# Designing a minibinder against a DKNYY family protein

## The two chains and the site

The target is a DKNYY family protein from Bacteroidota; the sequence shown may be one domain of it. The binder is an 89-residue minibinder with one helix near its start and a set of strands after it. Every structure and every ranking below is a computed prediction; nothing has been measured at the bench.

Target sequence: MNKWIYLCSFFLVFSSCELLRNRSNKTKPKEAYTYYAKDFVLPAESPLRTDGIYYRVSKEKFVYKSKNYDKYYKQRPHPVIGDNRPKNDTTIYFNRWYYYQFSRNGDWISSGGYYSKEEMLAKASPFNATGDYPVYKIEKADTNVMILDLETYNWYRNDFIYLKGKAEADSLWISGQAKMDKKPEFDRRPYVFHPFTIK

Starting binder sequence: MKKKIFEVELKDAEDLDEAILAAVDIAMEILDENGFDPVAAELSRRGGQPVLSAFVEVELPDGSSIFLSRDYEASIYREDGKWWLRLEV

The predicted pose of the binder on its target:
């Protein structure tokens, strides 16, 4: 086996980490966001919760086609299955945890790709007070339901992406990437609220 | 030099989870049909953004091969009651 193949594959895994590092260095200031409102404060009795995260587990898969298996065995360890790649074409299913988090000042973030709830909860933390985060605004609200407009910068596209949210009780529904002039079509499964542990 | 854009309906998907699962299979077909010879793929979300990661073979000038993990920009969205995959290759 060519040892250069492992080295190149290893570098490409770290290229994904470099993309995450570049994302943190390629954020936009608040003033670049269309939804930014300098003095925005979420009303005290809002359906949207800011003292924790809204999380969801997603069932995902890794598809493997073992063309020339004997030549390319162990090309990339997978975090769930490790080095034990199948010898034949196969599909491996696994779970990943994702979350959204909101602040009272109109900030939000999404994070995820965790392989357990415990890992996700260990990484989740309150916002940095001085951070530059994506912004949200309230489209409409009543006592029980809040519709949100979310705006985030996609550094890979060098463009802004727009999402819709619906907060009700401990649930948050997120629309996928929708055009700004289209009504949202929410997924049937919500994200579920989990409070931060107070110490 | 120009990236190709593919937009394909994810038939029979009823929610985002089903759409993501279907999108991996279709993305593998798109890559294969366009000469990328993918060995493995998965679709995940990074910061709320879908990313297709594929492991593809690249031939070197000396006739040997290496495998690269490449990330492709993907979007999965619902429009007019249907689920769609947008993939830039």
């Amino acid at each position: 086996m060519n040892k250069w193949i492992y080295l190149c594959s290893f570098f490409l895994v770290f290229s994904s980490c470099e993309l995450l590092r570049n994302r943190s260095n390629k954020t936009k200031p608040k003033e670049a966001y269309t939804y930014y409102a300098k003095d925005f404060v979420l009303p005290a009795e809002s359906p949207l919760r800011t003292d924790g995260i809204y999380y969801r587990v997603s069932k995902e898969k890794f598809v493997y086609k073992s063309k020339n298996y004997d030549k390319y065995y162990k090309q990339r360890p997978h975090p769930v299955i490790g080095d034990n790649r199948p010898k034949n074409d196969t599909t491996i299913y696994f779970n990943r945890w994702y979350y959204y988090q909101f602040s009272r000042n109109g900030d939000w973030i999404s994070s995820g790709g965790y392989y357990s709830k415990e890992e996700m909860l260990a990484k989740a933390s309150p916002f940095n007070a001085t951070g530059d985060y994506p912004v949200y605004k309230i489209e409409k609200a009543d006592t029980n339901v809040m519709i949100l407009d979310l705006e985030t910068y996609n550094w890979y596209r060098n463009d802004f992406i727009y999402l819709k949210g619906k907060a009700e009780a401990d649930s948050l529904w997120i629309s996928g990437q929708a055009k700004m002039d289209k009504k949202p079509e929410f997924d049937r499964r919500p994200y579920v609220f989990h409070p931060f542990t107070i110490k | 030099m120009k990236k190709k854009i593919f937009e394909v309906e994810l038939k029979d998907a009823e929610d985002l989870d089903e759409a993501i699962l279907a999108a991996v299979d279709i993305a593998m077909e798109i890559l294969d049909e366009n000469g990328f010879d993918p060995v493995a793929a998965e679709l995940s979300r990074r910061g709320g953004q879908p990313v297709l990661s594929a492991f593809v073979e690249v031939e070197l000038p000396d006739g040997s091969s290496i495998f690269l993990s490449r990330d492709y920009e993907a979007s999965i969205y619902r429009e007019d009651g249907k689920w769609w995959l947008r993939l830039e290759v």

The binder's helix and strand 2 lie along a target strand running through K59, E60, K61, F62, V63, Y64 and K65. This surface mixes greasy and aromatic side chains with many basic ones. On the starting binder, D15 and D17 pair with target R188, R56 and R189, while L21 lies over target K61 and Y93. Strand 4 of the binder reaches a second region, where target Y156 and R157 sit near a loop holding K179 and E185.

Each variant is compared with the parent, meaning the best-ranked design so far. The starting binder is the first parent.

## Strands 3 and 4, near Y156 and Q177

The first variant changes D to P at position 71, on strand 4. In the parent, D71 only grazes target Y156. The variant ranks level with the parent, which stays in place. P71 now rests against Y156 and forms a backbone hydrogen bond to it. Proline's ring suits an aromatic neighbor, but the extra contact doesn't shift the prediction.

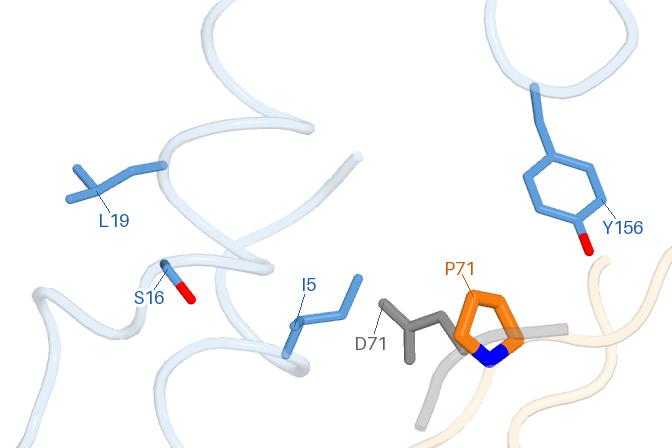
D to P at position 71, with the old side chain in gray, the new one in orange and target residues, including Y156, in blue. Throughout, dashed lines are the polar contacts of just the one model drawn; the discussion ignores those that don't recur across predictions.

The next variant carries two changes: R to N at position 46, on strand 2, and E to S at position 73, on strand 4. R46 has no lasting contact with the target, while E73 lies against target Y156 and R157 and forms a salt bridge with R157. The variant is predicted to bind about as tightly as the parent, and neither change is kept. N46 still touches nothing lasting. S73 keeps only its contact with R157, without the salt bridge, and binder D71 gains a hydrogen bond to Y156. That new bond may offset part of the lost charge pairing.

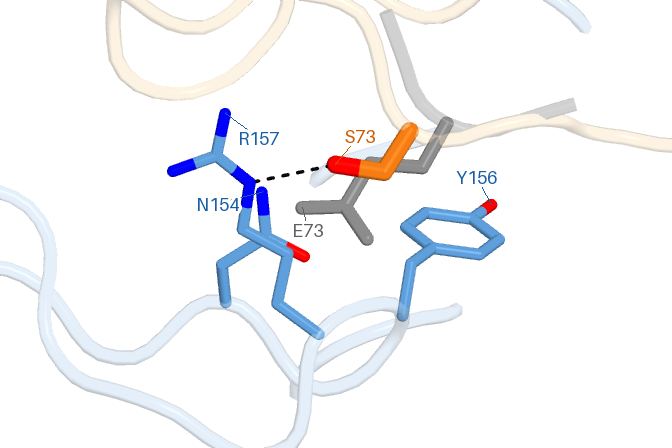
E to S at position 73, shown with target N154, Y156 and R157.

On strand 3, a variant changes E to Y at position 57, where the glutamate has no lasting target contact. It comes out even with the parent, which is retained. Y57 brushes target N68 and K71 without settling firmly on either, so the larger aromatic side chain finds little to hold.

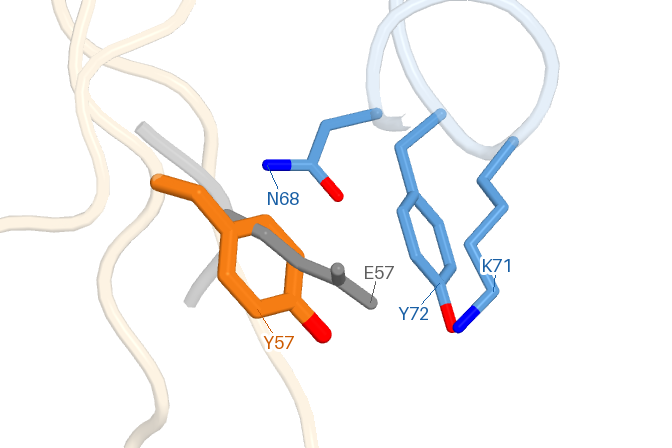
E to Y at position 57, shown with target N68, K71 and Y72.

Back on strand 4, a variant changes Y to I at position 77. Y77 has only a marginal contact with target Q177. The prediction puts variant and parent at about the same level, and the parent stands. I77 meets Q177 just as lightly, and the salt bridge between binder D37 and target K67 disappears. A position with so slight a contact probably has little influence either way.

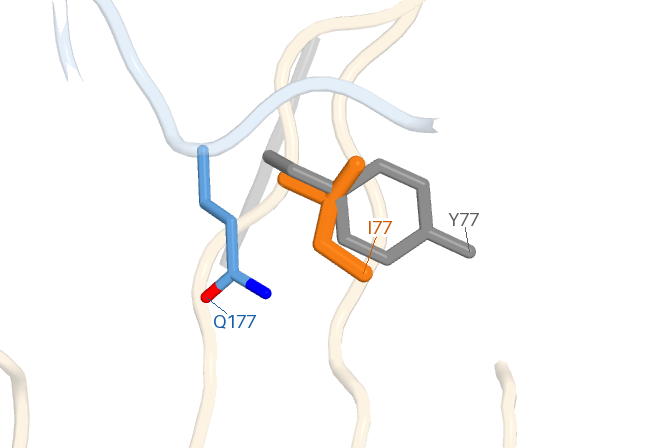
Y to I at position 77, shown with target Q177.

## The helix and two loops

This variant combines M to I at position 28, on the helix, with I to K at position 76, on strand 4. M28 lies against target K65; I76 has no lasting contact. The variant ranks worse, and both changes are dropped. I28 turns to target V63 instead, and K76 only skims Q177. Backbone hydrogen bonds from binder D80 and G81 to target E185 are lost, as is the one from R45 to Y98. The two changes came together, so the drop can't be assigned to either one.

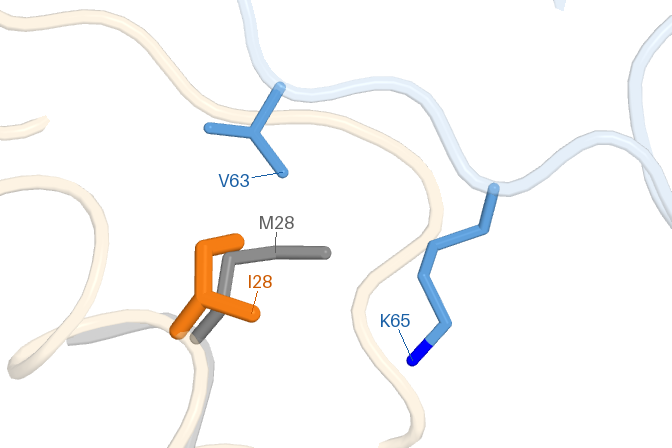
M to I at position 28, shown with target V63 and K65.

In the loop after strand 4, a variant changes D to N at position 80. D80 makes a backbone hydrogen bond to target E185. The variant ranks level, and the parent is unchanged. N80 makes the same bond. Because that contact comes from the backbone, swapping the side chain probably costs little.

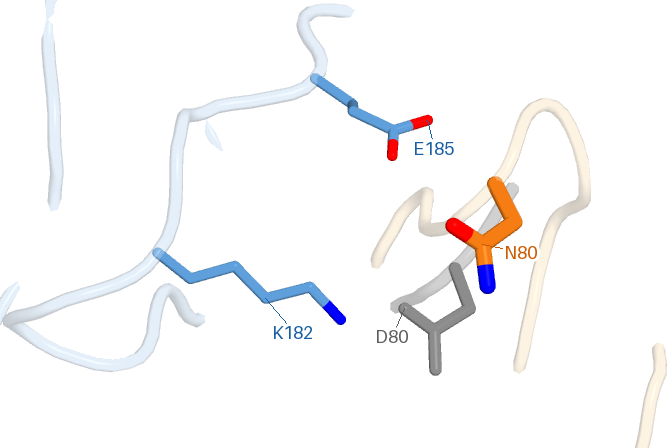
D to N at position 80, shown with target K182 and E185.

In the loop after strand 2, a variant changes G to N at position 47. G47 makes a backbone hydrogen bond to target S110. No real difference from the parent is predicted, so glycine stays. N47 loses that bond and touches S110 only lightly. Elsewhere, binder D32 gains a salt bridge with target K65, and Y77 comes to rest on K179. These gains may balance the loss.

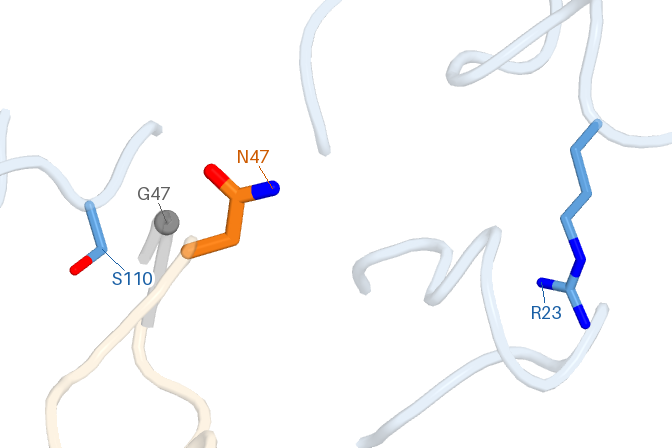
G to N at position 47, shown with target R23 and S110.

On the helix, a variant changes I to R at position 20. I20 has no lasting contact with the target. This variant is predicted to bind more tightly and becomes the new parent, so R20 is carried forward. R20 forms a salt bridge with target E60 and a hydrogen bond to Y98. The modelled pose also shifts: binder Q49 now lies against target N154 and W155, while R45 loses its bonds to S58 and Y98. A charged side chain probably suits this polar spot better than a greasy one.

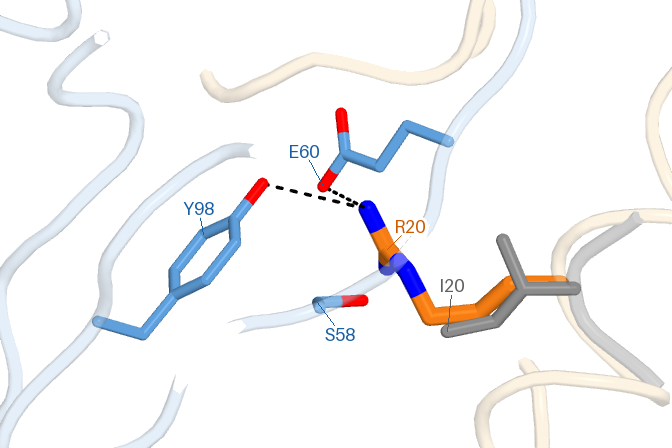
I to R at position 20, shown with target S58, E60 and Y98.

## Strand 2 and the facing helix

A variant changes E to I at position 42, in the middle of strand 2. E42 lies against target F62 and forms a salt bridge with R96. The variant comes out behind in the prediction, and E42 remains. I42 covers F62 and F94, a reasonable greasy match, but it can't pair with R96. Losing that charge partner is the likely cost, especially with binder R20 now close to R96.

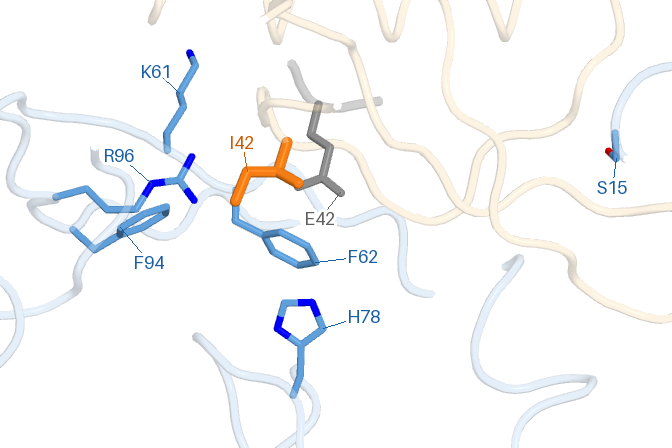
E to I at position 42, shown with target F62, H78, F94 and R96 among its neighbors.

One residue earlier, a variant changes A to I at position 41. A41 shares a backbone-to-backbone hydrogen bond with target V63. The variant ranks worse, and the parent holds. I41 keeps the bond and adds side-chain contact with V63, yet binder Q49 loses its contacts with N154 and W155. The bulkier side chain may be too large for this close strand pairing.

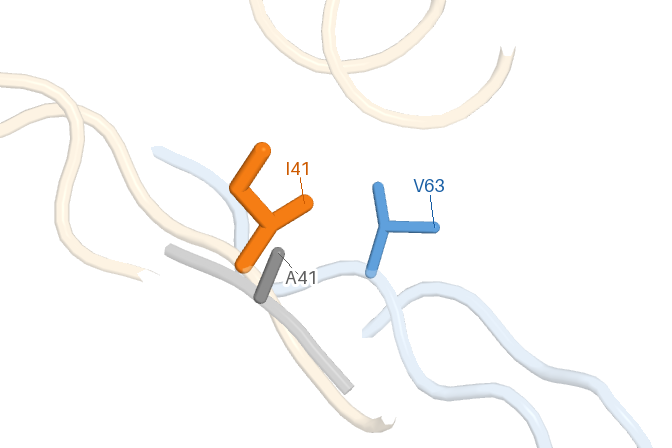
A to I at position 41, shown with target V63.

Returning to the helix, a variant changes R to E at position 20, reversing the charge. R20 holds its salt bridge with target E60 and its hydrogen bond to Y98. The variant ranks about the same, and R20 stays. E20 has no lasting target contact, and the pose shifts again: R45 recovers its backbone bond to Y98 and G48 gains one to S110, while Q49 leaves N154. The arginine's own contacts therefore can't fully account for its earlier gain; being charged rather than greasy may matter more.

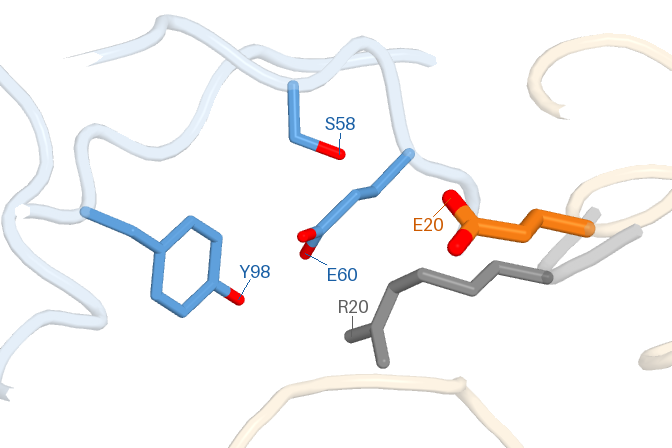
R to E at position 20, shown with target S58, E60 and Y98.

## Strand 4 beside R157, and the helix again

This variant makes two changes on strand 4: E to N at position 73 and S to E at position 75. E73 lies against target Y156 and R157, and S75 makes slight contact with R157 and Q177. The variant ranks better and becomes the parent, carrying both changes forward. N73 keeps Y156. E75 forms a salt bridge with R157 and hydrogen bonds to N154 and Q177. Together the changes move a negative charge from position 73 to position 75, where it pairs with R157. That may explain the gain, though neither change was tested alone.

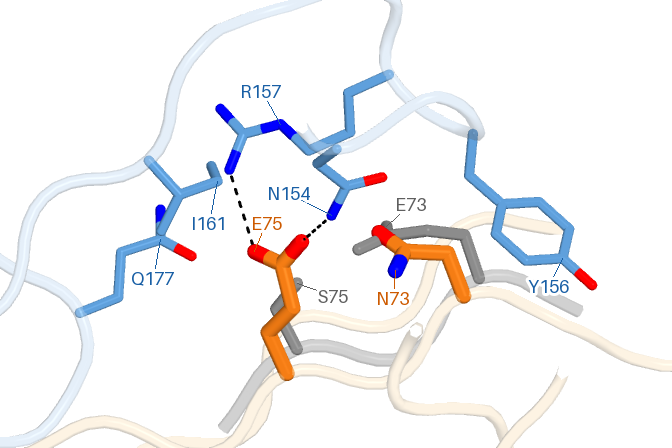
E to N at position 73 and S to E at position 75, shown with target N154, Y156, R157 and Q177 among others.

On the helix, a variant changes V to I at position 24. V24 lies against target K61 and V63. The variant is predicted to bind more weakly, so valine stays. I24 touches the same two residues, but contacts elsewhere fall away: E42 with H78, Q49 with N154, and E75 with Q177. The slightly larger side chain may crowd a spot that valine already fills.

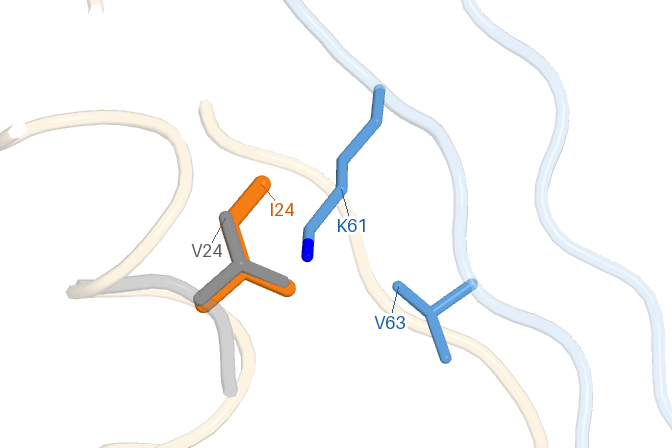
V to I at position 24, shown with target K61 and V63.

## Along strand 2, and strand 3 beside it

At the start of strand 2, a variant changes D to S at position 37. D37 forms a salt bridge with target K67. The variant comes out ahead in the prediction and becomes the parent, so S37 is carried forward. S37 has no lasting target contact, and two other contacts vanish: V39 with Y72 and E42 with H78. The listed contacts don't explain this gain.

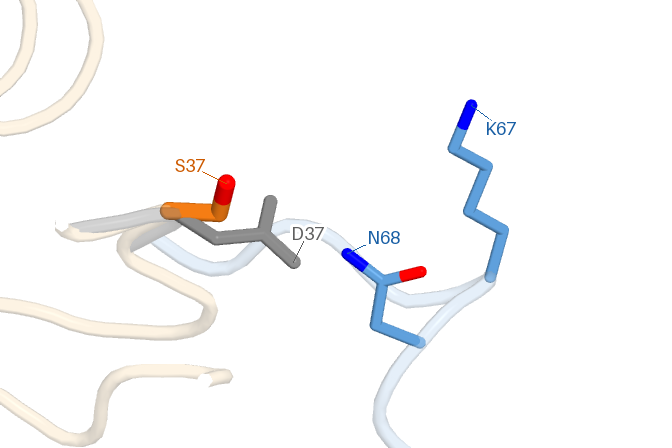
D to S at position 37, shown with target K67 and N68.

Further along the strand, a variant changes L to I at position 43. L43 makes a backbone hydrogen bond to target R96. The two designs rank level, and leucine is kept. I43 loses that bond and only grazes E60 and R96; R20 also loses its bond to Y98, while R45 gains one to Y191. Leucine and isoleucine are alike in size and greasiness, which fits the small effect.

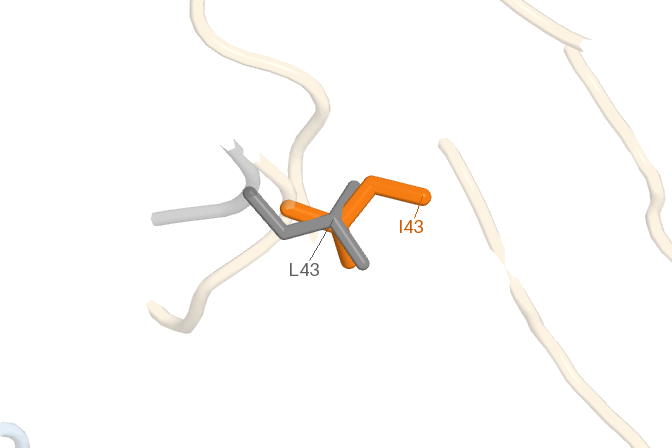
L to I at position 43, where no target residue is close enough to be drawn.

On strand 3, a variant changes E to N at position 57. E57 has no lasting target contact. The variant ranks worse, and glutamate stays. N57 makes no lasting contact either, so the contacts leave the drop unexplained.

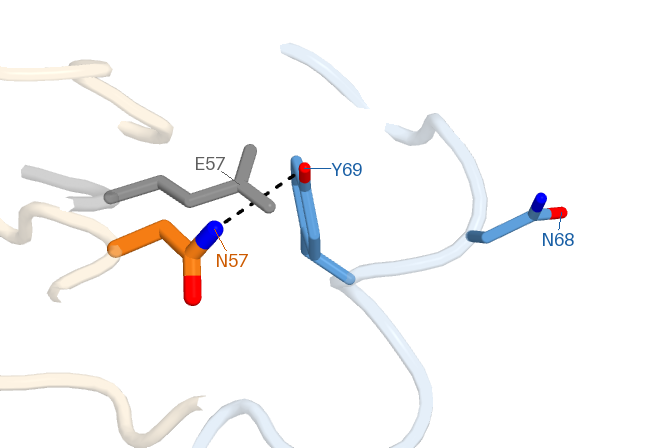
E to N at position 57, shown with target N68 and Y69.

The next variant pairs E to I at position 42 with R to D at position 70, on strand 4. E42 lies against target F62, hydrogen-bonds to H78 and forms a salt bridge with R96; R70 lightly touches F14. The variant is predicted to bind far more weakly, and the parent stands. I42 again covers F62 and F94 but gives up both polar partners, and D70 touches nothing lasting. Losing the charge pairing with R96 is again a likely part of the cost, while the share due to D70 is unknown.

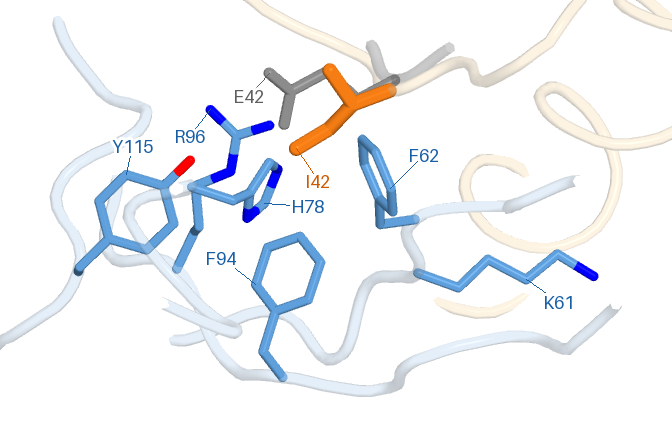
E to I at position 42, shown with target F62, H78, F94 and R96 among its neighbors.

## The resulting design

The last parent is the best design overall. It differs from the starting binder at four positions: R20, S37, N73 and E75. It ranks far better than the start, and its interface is predicted with confidence.

Final binder sequence: MKKKIFEVELKDAEDLDEARLAAVDIAMEILDENGFSPVAAELSRRGGQPVLSAFVEVELPDGSSIFLSRDYNAEIYREDGKWWLRLEV

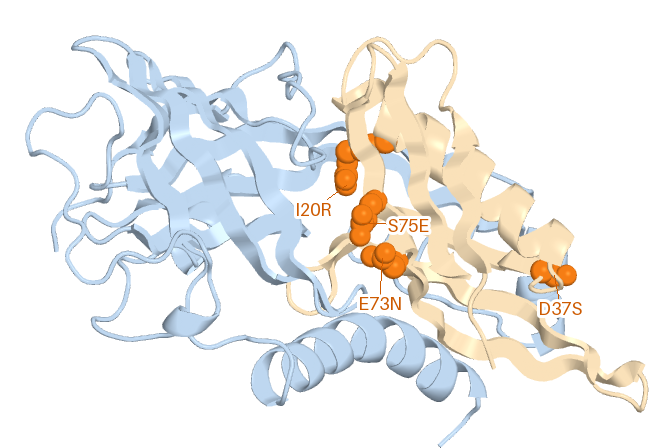
The whole final complex, with the target in pale blue, the binder in pale orange and the side chains that differ from the start as orange spheres.

## What this target wants from a binder

The predictions favor acidic side chains opposite the target's basic ones. The clearest case is position 42: glutamate faces R96 there, and both variants with isoleucine rank worse despite good greasy contact. In the final model, D15, D17 and D25 also pair with basic target residues, but they were never varied. Charge pairing isn't a universal rule, however, since replacing D37 with serine gives up a salt bridge and still ranks better.

Where the binder lies close to target V63, the predictions favor modest side chains: alanine at 41 and valine at 24. Isoleucine ranks worse at both. Methionine at 28 is the safer choice, though its one replacement came with a second change.

At position 20, arginine ranks better than isoleucine and level with glutamate, so a charged residue looks preferable, with its sign less important. On strand 4, asparagine at 73 with glutamate at 75 is favored as a pair; how much each contributes is unknown.

Position 57 is best left as glutamate: asparagine ranks worse, and tyrosine brings no gain. Single changes at 43, 47, 71, 77 and 80 leave the ranking about level, so they offer freedom but no clear improvement. The main things to avoid are a greasy residue at 42 and extra bulk at 24 or 41.